# Mutational analysis of a nanobody against a HigA family antidote protein

The target is a HigA family addiction module antidote protein from unclassified Betaproteobacteria.

Target sequence: MKSLRDPKRKPAHPGEVLREDVMPALGMTQGEFAKCLGVDRLSVSELLHGKRALSADVAVRIGRLTNLN

Starting nanobody, numbered sequentially along the chain: QVQLVESGGGLVQAGGTLKLSCAASGSTSSISLMAWYRQAPGKQRELVASILGNGRTYYADSVKGRFTISKDNAENTLYLRMNSLKPEDTAVYYCKALTIEPPEAYEYWGQGTQVTVSS

Predicted starting complex, target first:
């Protein structure tokens, strides 16, 4: 059973938020994003389209690109 | 959890200036990106501008050169300075914060602040 929550606090699809919010601010193509993350383009495409889960390792690399220091 | 509260909206003449604020509270150290969206009556919500933790910014073409997004990290406050306002900028403006906490991401939205630009 999924707990009820405030509408402003709900899980978002990681791929969607990366496509819509993060990548525009980075100014990268999917190929450039893959290169920066050290993964192949298919892995990035699958992540962005919900076919692959966001791993902790990839999330850390995304965090470094977005600078959370 | 993150709470967002917008302010600074109002009525302004075309060509005028407004500065919107969005105060963030709660677990703000986990925010990866903050953004301004807007929604005009009868239209879909659209991204206006965003800023990453490293300060990189994005602007929609319709506002580029007129709007400036910025963030005060000491106060956890996001700003949107809107210059040369046009009637088509009339909309409810929403603040958004994004956290990435694998395997999930979380979106947080403010309540919105109305901006009305009269001709």
């Amino acid at each position: 059973m999924k707990s009820l929550r405030d509408p402003k606090r709900k899980p978002a699809h990681p791929g969607e938020v990366l496509r819509e919010d993060v990548m525009p601010a980075l100014g990268m193509t999917q190929g450039e994003f893959a290169k920066c993350l050290g993964v192949d383009r298919l892995s990035v495409s699958e992540l962005l389209h919900g076919k692959r889960a966001l791993s902790a390792d990839v999330a850390v690399r995304i965090g470094r690109l977005t600078n959370l220091n | 959890q993150v709470q967002l509260v917008e302010s600074g909206g109002g009525l302004v003449q075309a060509g005028g200036t407004l500065k919107l604020s969005c105060a963030a509270s709660g677990s703000t150290s986990s925010i990866s990106l903050m953004a301004w969206y807007r929604q005009a009556p009868g239209k879909q919500r659209e991204l206006v501008a965003s800023i990453l933790g490293n300060g990189r910014t994005y602007y929609a073409d319709s506002v580029k050169g007129r709007f400036t997004i910025s963030k005060d990290n000491a106060e956890n406050t996001l700003y949107l300075r809107m210059n040369s306002l046009k009637p088509e900028d009339t909309a409810v403006y929403y603040c958004k914060a994004l956290t990435i906490e694998p395997p999930e991401a979380y979106e947080y939205w403010g309540q919105g602040t109305q901006v009305t630009v009269s001709s």

All structures and binding effects described here are computed predictions, not laboratory measurements.

## 1. Binder positions 58 and 108

Phenylalanine in place of Tyr58, with arginine in place of Tyr108, is predicted to be equivalent to the starting design, which remains the running best. In CDR2, Phe58 still rests against target Pro24 and Ala25, while CDR3 position 108 shifts from target Arg9 to Lys8. The separate effects of the two mutations are unresolved.

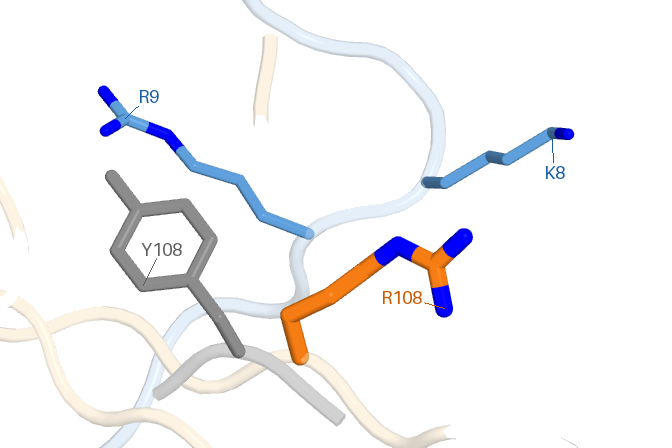
Arginine (orange) in place of Tyr108 (gray), with target Lys8 and Arg9 (blue). Only one of the repeated predictions is pictured each time, with dashes for its possible hydrogen bonds; some don't hold up in repeat predictions, and the text doesn't count them.

## 2. Binder position 53

The predicted binding outcome for asparagine in place of Gly53 is a gain over the running best, and the mutation is kept. Glycine offers only a backbone hydrogen bond to target Thr66. Asparagine lies against target Asn67 and hydrogen-bonds to it, suggesting that a polar side chain here extends the reach of CDR2.

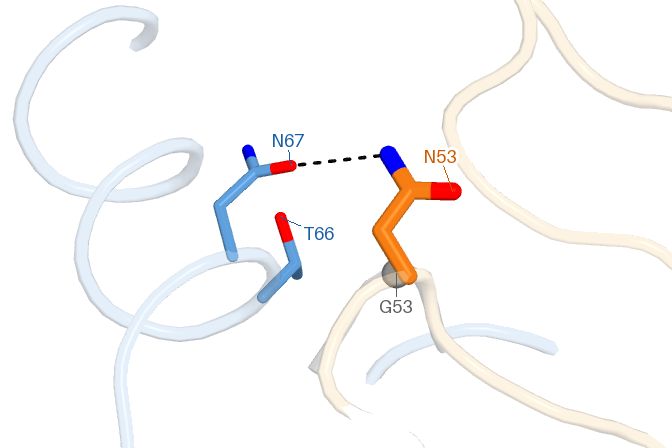
Asparagine in place of Gly53, with target Thr66 and Asn67.

## 3. Binder position 56

Lysine in place of Arg56 is modelled as affinity-neutral and is not adopted. Arginine hydrogen-bonds to the backbone of target Leu26, whereas lysine only grazes Ala25 and Leu26. That bond therefore seems to contribute little.

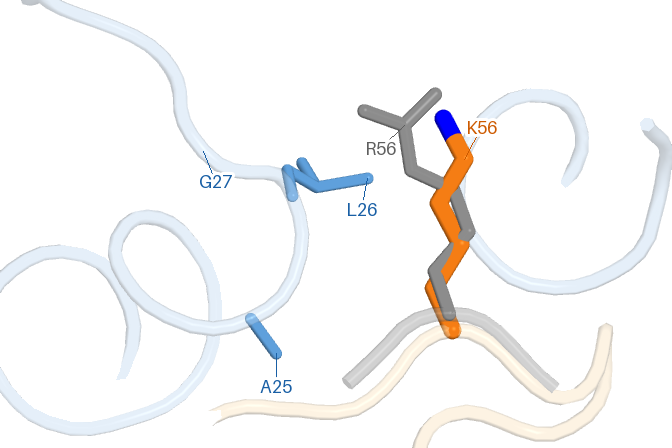
Lysine in place of Arg56, with target Ala25, Leu26 and Gly27.

## 4. Binder position 33

Checked in silico, tyrosine in place of Leu33 looks like a downgrade, and the running best stands. The CDR1 leucine touches target Asp21 and Val22; tyrosine hydrogen-bonds to Asp21 and reaches Ala25. Binder Tyr58 meanwhile loses target Pro24 and Ala25, so the two rings may compete for space.

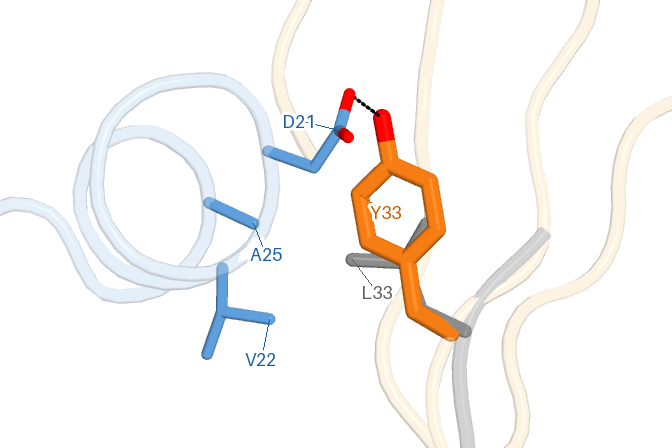
Tyrosine in place of Leu33, with target Asp21, Val22 and Ala25.

## 5. Binder position 54

Against the running best, serine in place of Asn54 is computed to be equivalent and is not kept. Serine preserves the backbone pairing with target Thr66 and a hydrogen bond to the Leu68 backbone, but loses the bond to Leu65. New contacts from binder Ser32 and Ile100 may offset this.

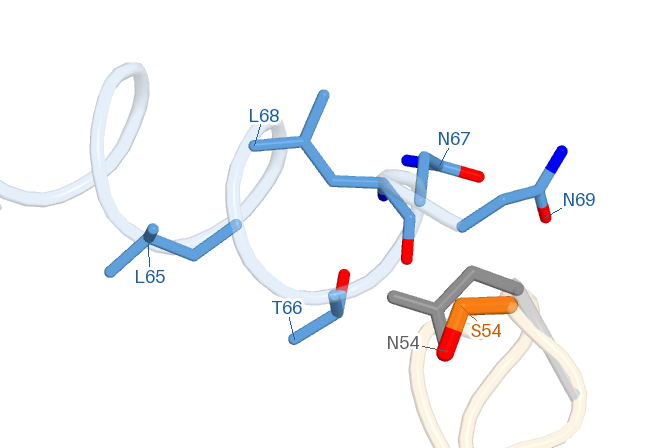
Serine in place of Asn54, with target Leu65 through Asn69.

## 6. Binder position 58

For lysine in place of Tyr58, the predicted outcome is a gain, giving a new running best. Both side chains lie against target Pro24 and Ala25, and binder Leu33 loses target Val22, so the contacts do not explain the improvement. A positive charge may suit this target helix, which carries Glu20 and Asp21.

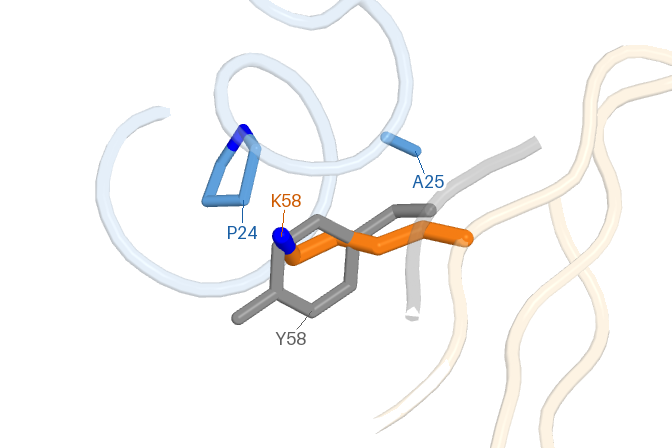
Lysine in place of Tyr58, with target Pro24 and Ala25.

## 7. Binder position 52

Isoleucine in place of Leu52 is modelled as strongly affinity-reducing and is discarded. Leucine spans target Ala25, Leu26 and Thr66. Isoleucine misses Ala25, and binder Asn54 loses its hydrogen bond to the target Leu65 backbone. Branching nearer the main chain may disturb how CDR2 sits between the two helices.

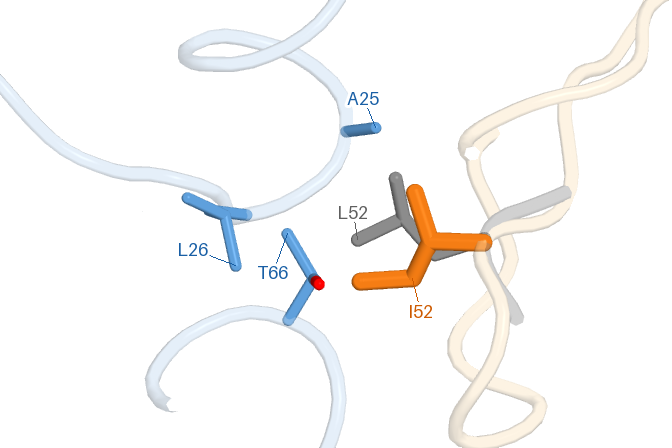
Isoleucine in place of Leu52, with target Ala25, Leu26 and Thr66.

## 8. Binder position 98

In silico, serine in place of Leu98 appears to be a downgrade, so leucine stays. Serine trades packing against target Val17 and Asp21 for a hydrogen bond to Asp21, while binder Tyr37 loses its own bond to that residue. The exchange apparently gives up nonpolar contact for no net polar gain.

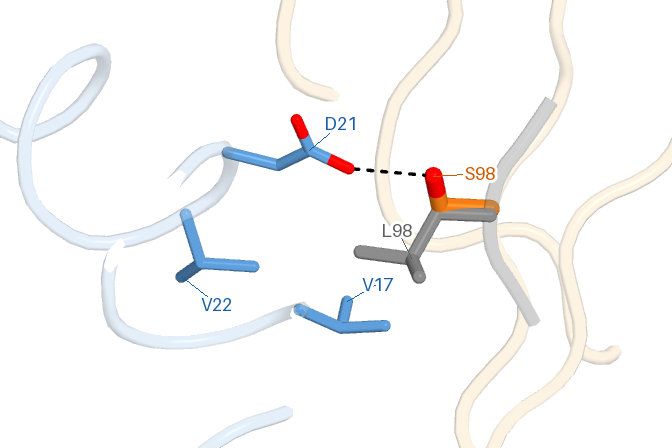
Serine in place of Leu98, with target Val17, Asp21 and Val22.

## 9. Binder position 106

Phenylalanine in place of Tyr106 is predicted to bind worse than the running best and is dropped. Tyrosine lies along target Arg9, Lys10 and Pro11, whereas phenylalanine misses Lys10. The hydroxyl may help seat the ring along this loop.

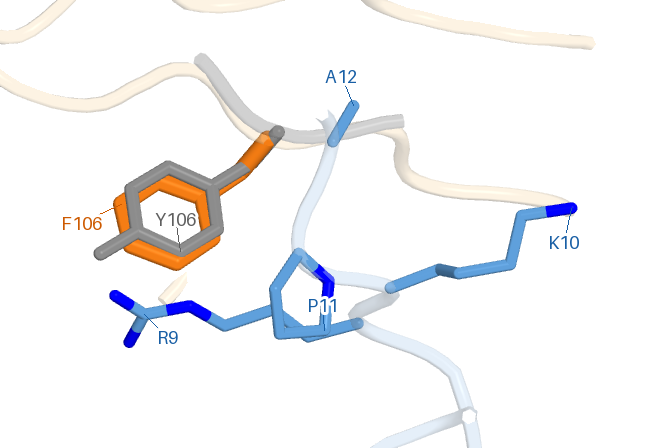
Phenylalanine in place of Tyr106, with target Arg9 through Ala12.

## 10. Binder positions 100 and 104

The computed outcome for tyrosine in place of Ile100, with phenylalanine in place of Glu104, is a large loss, and neither is kept. Beforehand, Ile100 brushes a nonpolar target surface including Leu18, Leu54 and Ile62, and Glu104 meets target Pro11. The mutant cannot be placed reliably on the target. Excess bulk is plausible, but neither mutation can be singled out.

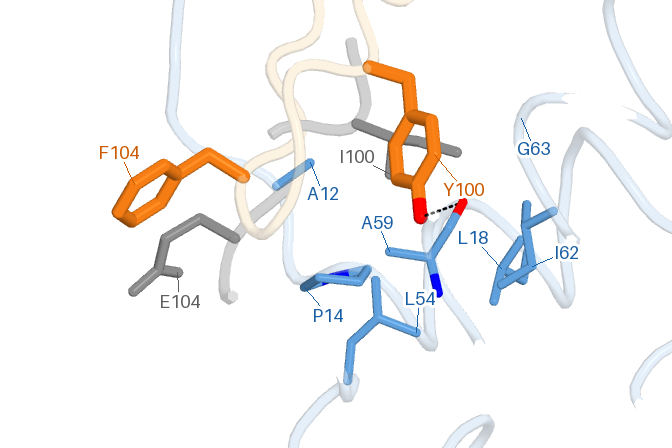
Tyrosine in place of Ile100 and phenylalanine in place of Glu104, with target residues including Pro14, Leu18, Leu54 and Ile62.

## 11. Binder position 103

Asparagine in place of Pro103 is predicted to reduce affinity sharply and is rejected. Proline only skims target Pro14 and Leu54. Asparagine adds a backbone hydrogen bond to Leu54, but binder Pro102 loses contact with that residue. Proline's value may lie in restraining the shape of CDR3.

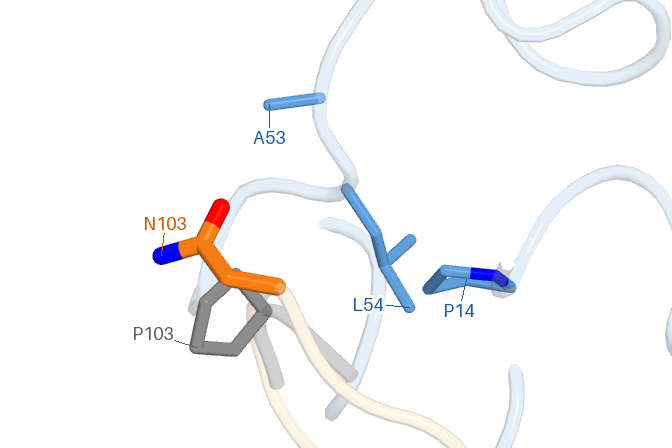
Asparagine in place of Pro103, with target Pro14, Ala53 and Leu54.

## 12. Binder position 106

Assessed computationally, leucine in place of Tyr106 looks like a severe downgrade, so tyrosine remains. Leucine keeps target Pro11 but loses Arg9 and Lys10, probably because it is too short to cover the loop as the ring does.

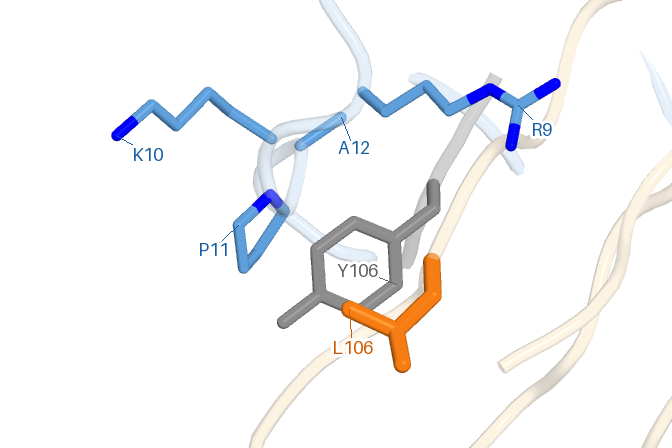
Leucine in place of Tyr106, with target Arg9 through Ala12.

## 13. Binder positions 33 and 56

Tyrosine in place of Leu33, with lysine in place of Arg56, is predicted to improve on the running best, and both are carried forward. Tyr33 keeps contact with target Asp21 and adds Ala25, which binder Lys58 gives up. Lys56 still touches target Leu26, without arginine's hydrogen bonds to the backbone there.

Tried singly alongside Tyr58, these mutations were respectively unfavorable and neutral. Flexible Lys58 may accommodate the new ring better, although neither mutation is isolated in this background.

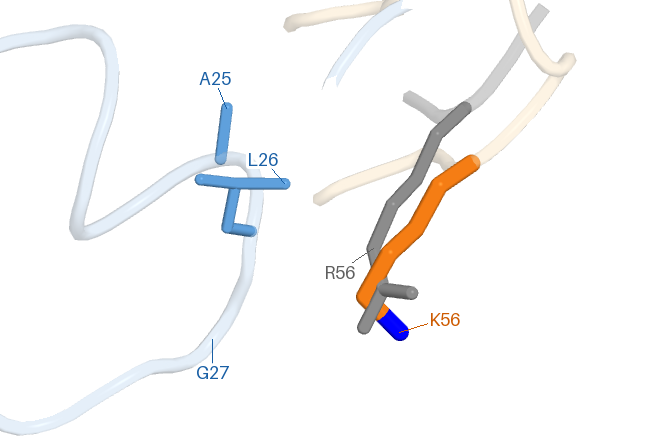
Lysine in place of Arg56, with target Ala25, Leu26 and Gly27.

## 14. Binder position 105

The modelled outcome for methionine in place of Ala105 is a gain, and it joins the running best. The backbone hydrogen bond to target Ala12 and the contacts with Pro14 and Val17 persist, while the longer side chain reaches Leu18 and Leu54. Fuller coverage of this hydrophobic patch is the likely reason, perhaps helped by a new hydrogen bond from binder Tyr33 to target Asp21.

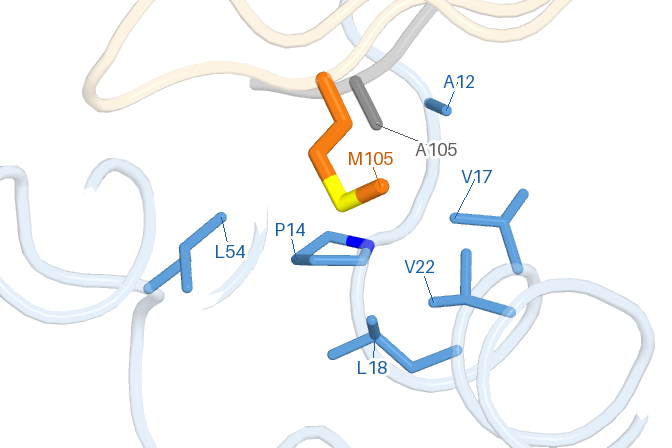
Methionine in place of Ala105, with target Ala12, Pro14, Val17, Leu18, Val22 and Leu54.

## 15. Binder position 54

Aspartate in place of Asn54 is expected to be affinity-neutral and is not adopted. It retains the hydrogen bonds to the backbone of target Thr66 and Leu68 and adds one to Asn69. Together with the serine result, this suggests that several small polar residues serve similarly here.

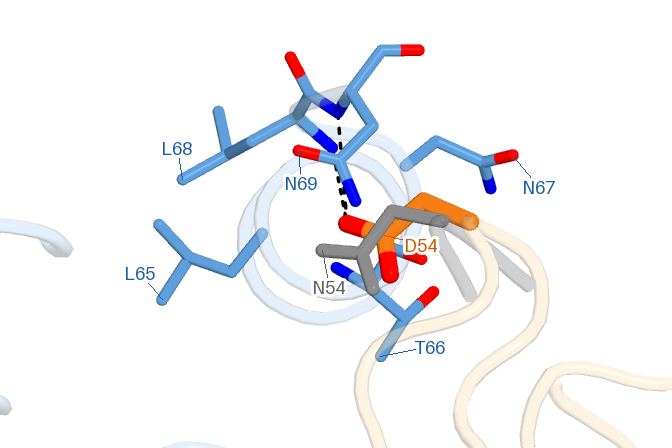
Aspartate in place of Asn54, with target Leu65 through Asn69.

## 16. Binder positions 106 and 108

Checked in silico, valine in place of Tyr106, with tryptophan in place of Tyr108, looks like a downgrade, and the pair is dropped. Val106 keeps target Arg9 but loses Lys10 and Pro11. Trp108 still touches Arg9 but lacks tyrosine's hydrogen bond to it. Either loss could matter, and a new salt bridge from binder Glu104 to target Arg9 apparently does not compensate.

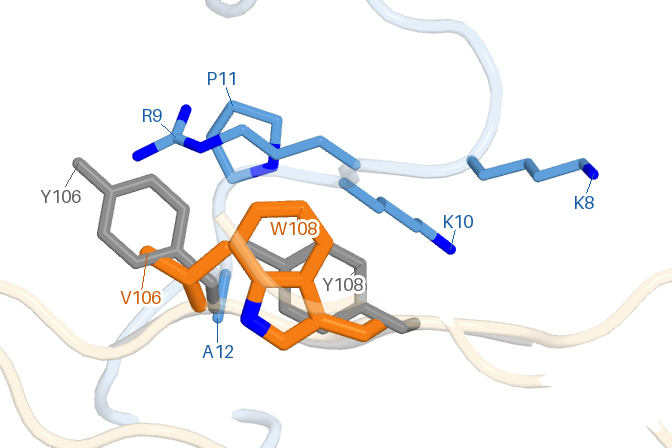
Valine in place of Tyr106 and tryptophan in place of Tyr108, with target Lys8 through Ala12.

## 17. Binder position 98

Lysine in place of Leu98 is predicted to be far worse than the running best and is discarded. Leucine rests against target Val17 and Asp21, while the mutant yields no trustworthy bound arrangement to compare. As with serine, losing a hydrophobic side chain may be the cost, despite the nearby acid.

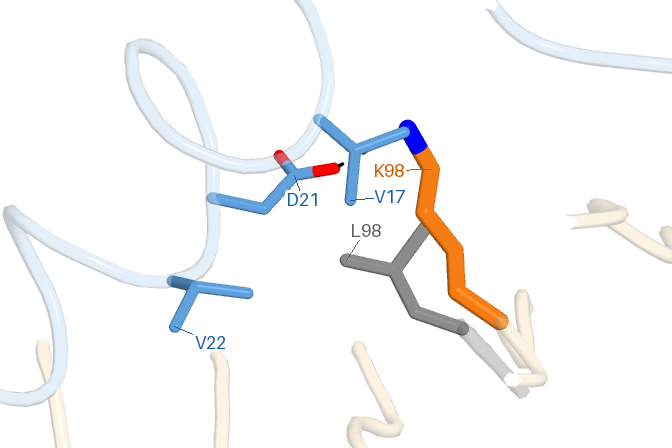
Lysine in place of Leu98, with target Val17, Asp21 and Val22.

## The resulting design and the target's preferences

The overall best design carries Tyr33, Asn53, Lys56, Lys58 and Met105, and is predicted to bind far better than the starting nanobody.

Final sequence: QVQLVESGGGLVQAGGTLKLSCAASGSTSSISYMAWYRQAPGKQRELVASILNNGKTKYADSVKGRFTISKDNAENTLYLRMNSLKPEDTAVYYCKALTIEPPEMYEYWGQGTQVTVSS

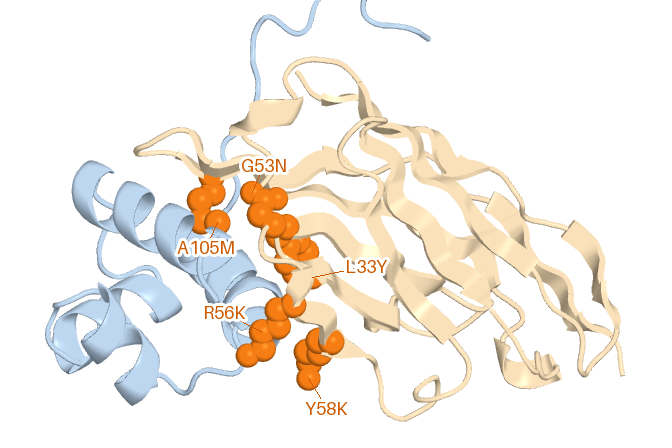
The final complex, with the target in pale blue, the binder in pale orange and the side chains that differ from the start as orange spheres.

In CDR3, the predictions favor hydrophobic side chains against the target surface around Val17, Leu18 and Leu54: leucine at 98 and a long, flexible methionine at 105. They also favor proline at 103 and tyrosine at 106, the latter covering target Arg9 to Pro11. Target Asp21 draws hydrogen bonds from binder Tyr33 and Tyr37 and a salt bridge from Lys96, although the last two are never varied.

In CDR2, the predictions favor leucine at 52 between the target helices, a hydrogen-bonding asparagine at 53 and lysine at 58. Position 54 tolerates small polar residues, and 56 accepts arginine or lysine. Tyr33 in CDR1 appears favorable only in the company of Lys56 and Lys58.

The changes to avoid are polar or charged residues at 98, isoleucine at 52, asparagine at 103, smaller replacements for Tyr106 and paired aromatics at 100 and 104. Overall, the predictions favor extending contact while preserving existing packing, since a new hydrogen bond repeatedly fails to make up for what a mutation disturbs.